# Sequence changes in a minibinder against a MORN repeat protein

The starting design was a 64-residue minibinder modelled against a MORN repeat variant from Flavobacteriaceae. Nothing here was made or assayed; all structures and outcomes were computed.

Target: MKNLILLIVLMQFGKGFSQKEPPIPTIWISPIDIYIKTEAGIKTYYKKRNKKKLNSKYAIFLERTIPTDTPIKDYYEYIVEEGIFKHGYKLGLWKTTYENKLVKTENYNNGLMVGHYRVFNTNGDVLYKTTFGPQGNGKYKDYYYTTGTLKEEGNYENGKKQDEWCRFDEKGDLVETLHYNEGMPKKE

Starting design: MIVEINGEWHEADLEALRFILNRLPEAEVRIYEDLDSPILYKATVRKEGGRLKSVELERVEEED

The binder's second strand paired with the target backbone at T26 and W28. Its helix lay across target W28, F61 and Y78, while binder R18 and R23 formed salt bridges with target E63 and E82, respectively. Binder R51 reached target Y75 and Y76. Each design below mutated the incumbent, the best binder up to that point.

1. E15I and F19V both lay in the helix: E15->I + F19->V. E15 had touched target F61, close to the like-charged E63, and F19 had covered target W28, F61, L62, E63, Y78 and V80. The modelled interaction got stronger, and this design became the incumbent. In a shifted pose, I15 contacted target F61 and E63, while V19 retained W28 and Y78. Relief of charge repulsion may have helped, although neither mutation was isolated.

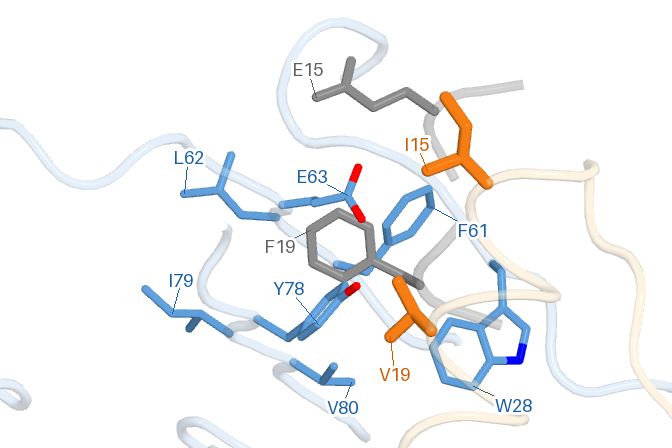
F19->V and E15->I near target W28, F61, E63 and Y78, with old side chains gray, new ones orange and target residues blue. Only one of the repeated predictions is pictured each time, with dashes for its possible hydrogen bonds; only those that persist from model to model count as bonds in the text.

2. L17->Y + I31->W altered a helix residue without lasting target contact and a third-strand residue touching target V9. The design was expected to be a much weaker binder and was dropped. No reliable pose emerged; the larger aromatic rings may have strained the binder's fold.

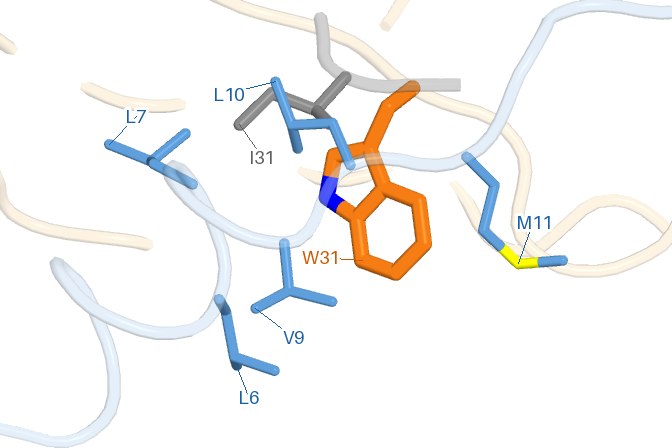
I31->W beside target L6, L7, V9, L10 and M11.

3. L17->Q + L35->F changed the same helix position and a loop leucine that grazed target P22. The pair was predicted to be deleterious and was discarded. The pose moved, but neither new residue engaged the target, leaving the cause unclear.

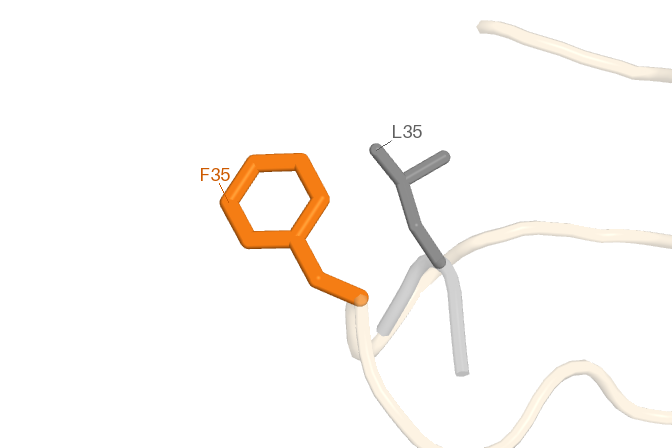
L35->F, with the old binder overlaid on the new pose and no target residue near enough to draw.

4. R23->Q + I31->D removed an arginine that touched target W28 and N100 and paired with E82, along with the isoleucine against target V9. The modelled interaction weakened, so the incumbent stayed. The binder shifted, Q23 kept only target N100, and D31 made no stable contact. The lost salt bridge plausibly contributed.

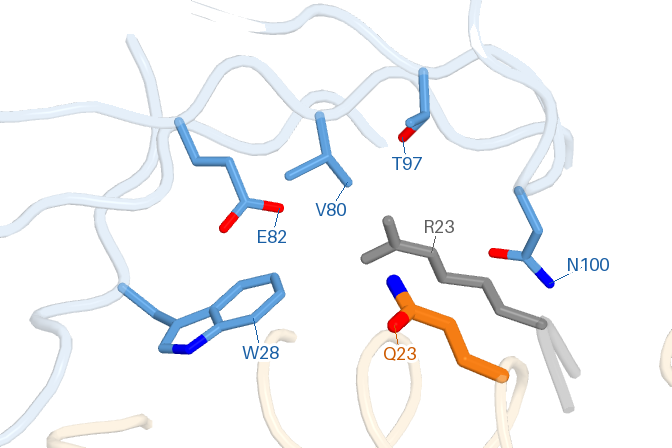
R23->Q among target W28, V80, E82 and N100.

5. H10->F + E11->R changed the pairing strand. H10 had rested against and hydrogen-bonded to target W28; E11 had touched I27 and made backbone bonds with T26 and W28. A weaker binder was expected, and neither mutation was kept. R11 preserved the pairing and reached target P25, but F10 lacked the hydrogen bond and binder A12 left W28. The accompanying shift in pose may have seated the strand less well.

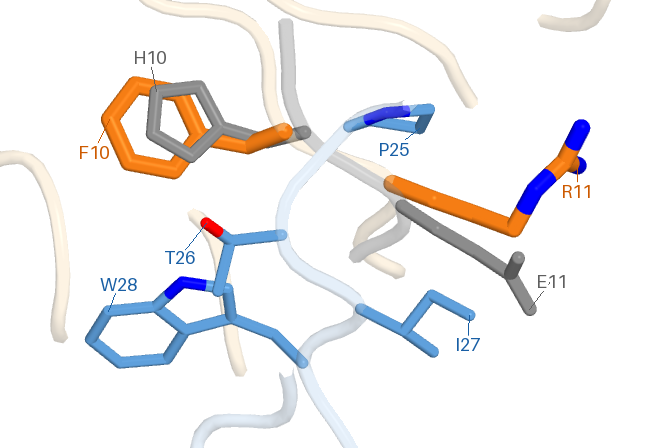
E11->R and H10->F along target P25, T26, I27 and W28, with the old binder overlaid on the new pose.

6. The next design carried N22->M + L35->E + L52->V + K53->F. N22, in the helix, had contacted target Y78, and L35 had grazed target P22. In the fifth strand, L52 had brushed target Y78, while K53 had no steady partner. The combination was predicted to be beneficial and was adopted. After a change of pose, M22 lay against target Y76 and Y78, its backbone bonding to Y78. V52 paired with the backbone of target Y76, F53 met Y75, and binder E48 gained a salt bridge to target K73; E35 stayed free. Together, the mutations apparently anchored the binder on this tyrosine-rich strand.

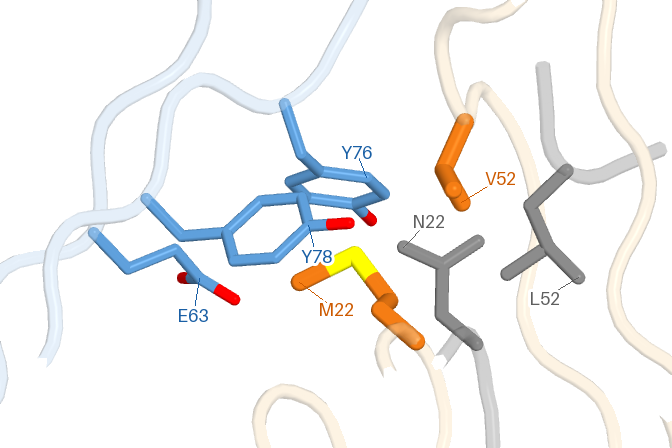
N22->M and L52->V near target E63, Y76 and Y78.

7. H10->K + V52->L replaced the histidine bonded to target W28 and the valine paired with target Y76. The modelled interaction became far weaker, and the design was rejected. Both hydrogen-bonding interactions disappeared, L52 met target K73, and binder A12 and V19 slid off W28. Valine favors strands more than leucine does, which may have mattered for the pairing.

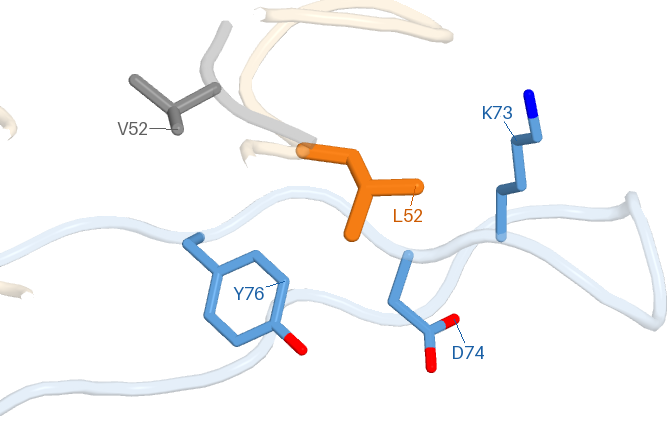
V52->L near target K73, D74 and Y76, with the old binder overlaid on the new pose.

8. H10->F + E48->V combined a change at target W28 with one in the fourth strand, where E48 had a salt bridge to target K73 and a hydrogen bond to Y75. The pair was predicted to be neutral, and the incumbent remained. F10 still touched target W28, and V48 touched Y75. The lost polar interactions therefore seemed dispensable here, unless the mutations offset each other.

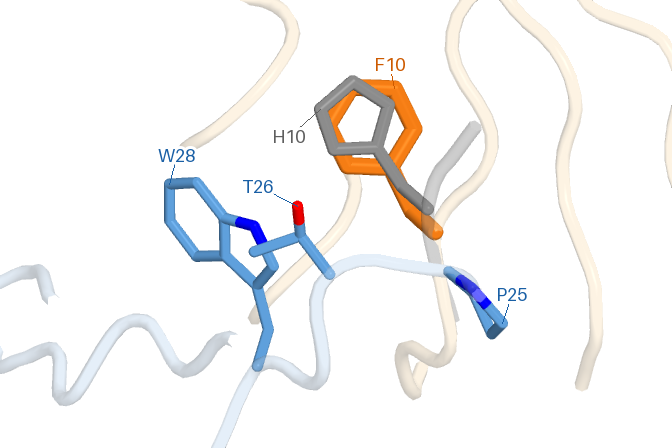
H10->F beside target P25, T26 and W28.

9. I5->V + A16->G trimmed a first-strand residue with no lasting target contact and a helix alanine against target W28 and F61. The design was expected to be a stronger binder and became the incumbent. V5 remained uninvolved, and G16 only skimmed the rings. Glycine usually destabilizes helices, but here it may have eased a tight fit.

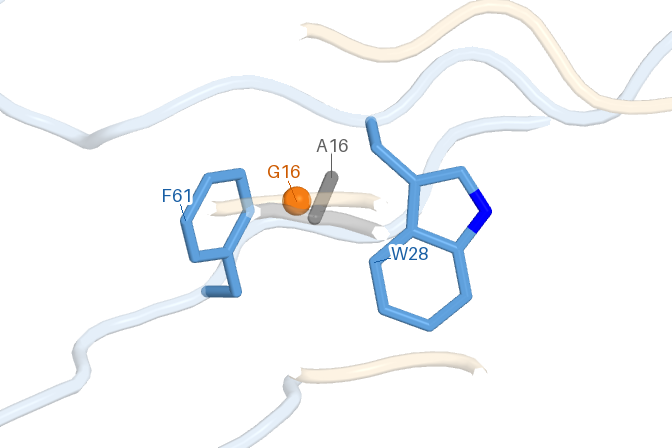
A16->G facing target W28 and F61.

10. P25->D + E33->T changed two binder loop residues, neither in steady contact with the target. The modelled interaction strengthened, and both mutations were carried forward. The replacements also made no stable contacts, so the interface did not explain the gain.

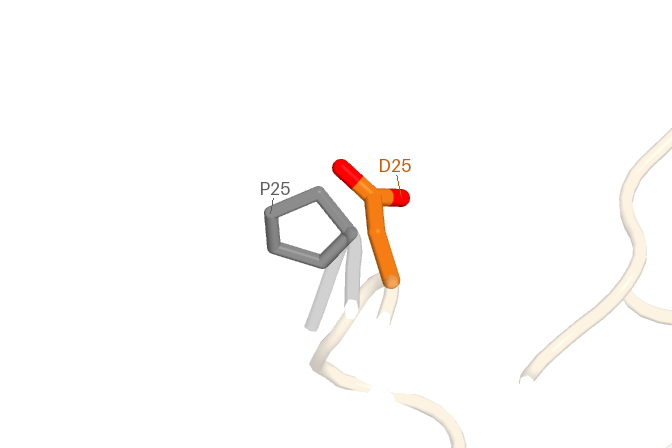
Binder P25->D, with no target residue close enough to show.

11. R18->M + R51->W removed two arginines. R18 had paired with target E63 and touched Y76; R51 had paired with target E99 and touched Y75. This was predicted to be strongly deleterious and was not retained. M18 lost contact, whereas W51 spread over target I66, Y75, Y76 and E99. The added packing apparently could not replace the salt bridges.

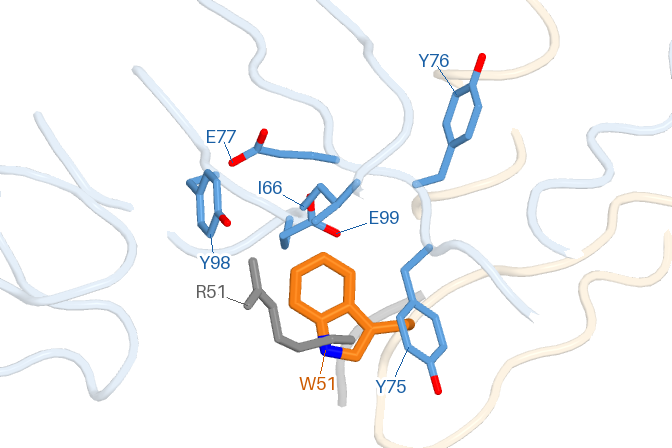
R51->W among target I66, Y75, Y76 and E99.

12. G16->K + M22->R put long cations where glycine had skimmed target W28 and F61 and methionine had engaged Y76 and Y78. A far weaker binder was expected, and the incumbent stood. K16 met target W28, I29 and F61, and R22 paired with E99 but lost Y76. The pose shifted, and binder R18 lost its salt bridge to target E63, perhaps because lysine crowded the helix out of position.

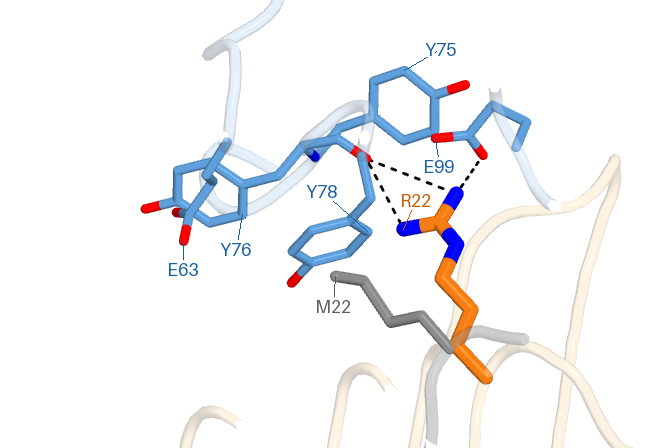
M22->R near target E63, Y76, Y78 and E99.

13. M22->N + D36->N + V52->L + F53->K restored three starting residues and altered the noncontacting loop residue D36. M22 had engaged target Y76 and Y78, V52 had paired with Y76, and F53 had touched K73 and Y75. The modelled interaction weakened sharply, and the design was set aside. N22 and L52 touched target Y78, but the strand pairing vanished and K53 disengaged. This supported a joint role for the reverted positions.

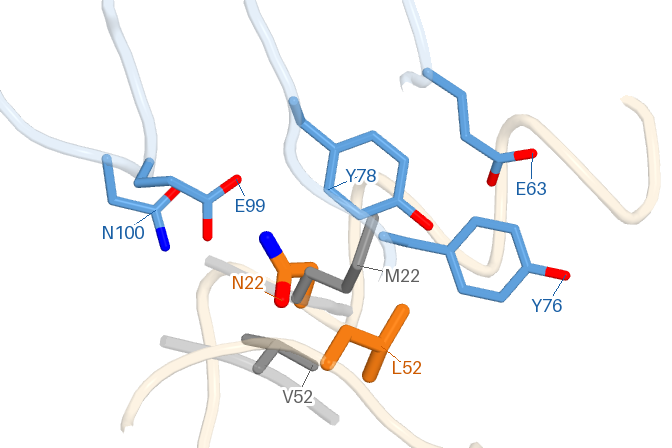
M22->N and V52->L near target Y76, Y78 and N100.

14. W9->R + H10->Y + I15->E + F53->K spanned the interface. W9 had covered target P23 and P25 and paired with T26; H10 had bonded to W28, I15 had touched F61, and F53 had met K73 and Y75. The set was predicted to be highly deleterious and was dropped. R9 and K53 made only glancing contacts, Y10 lacked the hydrogen bond, and E15 again approached target E63. Lost packing and renewed repulsion probably combined.

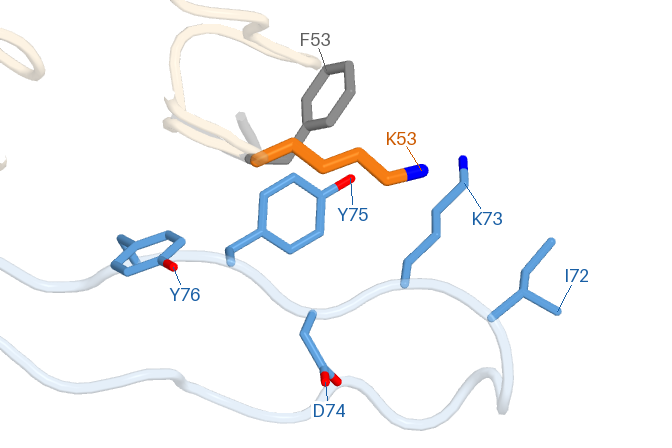
F53->K beside target K73, D74, Y75 and Y76.

15. M22->I + E35->D + D36->L + F53->I changed two noncontacting loop residues, the methionine on target Y76 and Y78, and the phenylalanine on target K73 and Y75. The design was expected to bind much more weakly and was rejected. I22 retained only target Y78, I53 retained only K73, and binder R51 lost its salt bridge. Hydrophobicity alone seemed insufficient, with isoleucine perhaps lacking the necessary reach.

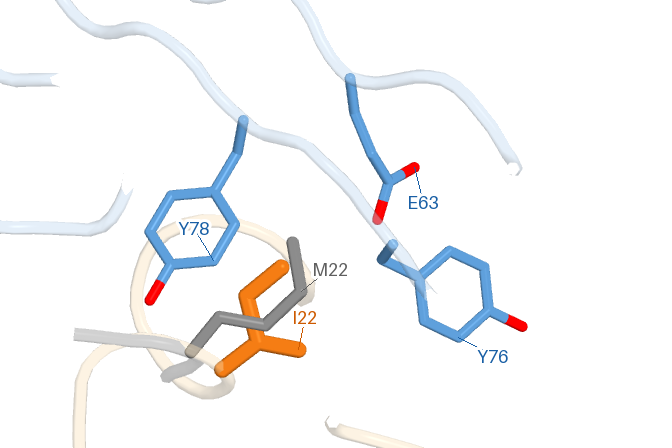
M22->I near target E63, Y76 and Y78.

16. H10->Y + A12->F enlarged two strand residues that both touched target W28. The modelled interaction got much weaker, and the incumbent was kept. Both rings contacted W28, but the hydrogen bond was lost. Since that loss had been tolerated in design 8, crowding was a likelier explanation.

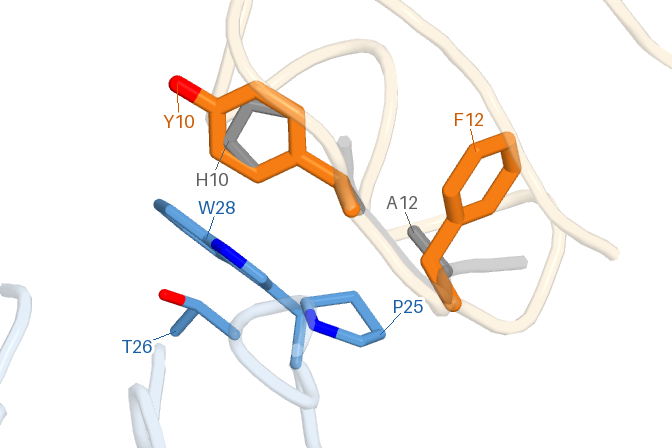
H10->Y and A12->F beside target P25, T26 and W28.

Design 10 was the best overall, with a confidently modelled interface, and was expected to be a far stronger binder than the start. It combined the mutations of designs 1, 6, 9 and 10.

Final design: MIVEVNGEWHEADLIGLRVILMRLDEAEVRIYTDEDSPILYKATVRKEGGRVFSVELERVEEED

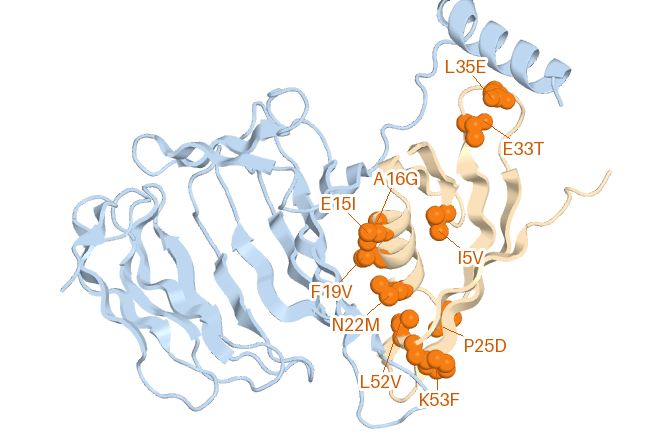
The final complex, with the target pale blue, the binder pale orange and side chains differing from the start as orange spheres.

Although no mutation was assessed alone, the predictions favored a binder paired with the target backbone on both sides of its helix, through W9 and E11 at target T26 and W28, and through V52 at target Y76. Around target W28 and F61, they favored compact residues at binder positions 12, 16 and 19 and a nonpolar one at 15. The target's tyrosines suited a flexible methionine at 22 and an aromatic ring at 53, while its E63, E82 and E99 suited binder arginines at 18, 23 and 51, respectively. No replacement for binder H10 featured in an improved design. The changes to avoid, on these predictions, were bulk at 12 or 16, an acid at 15, leucine at 52 and removal of the arginines.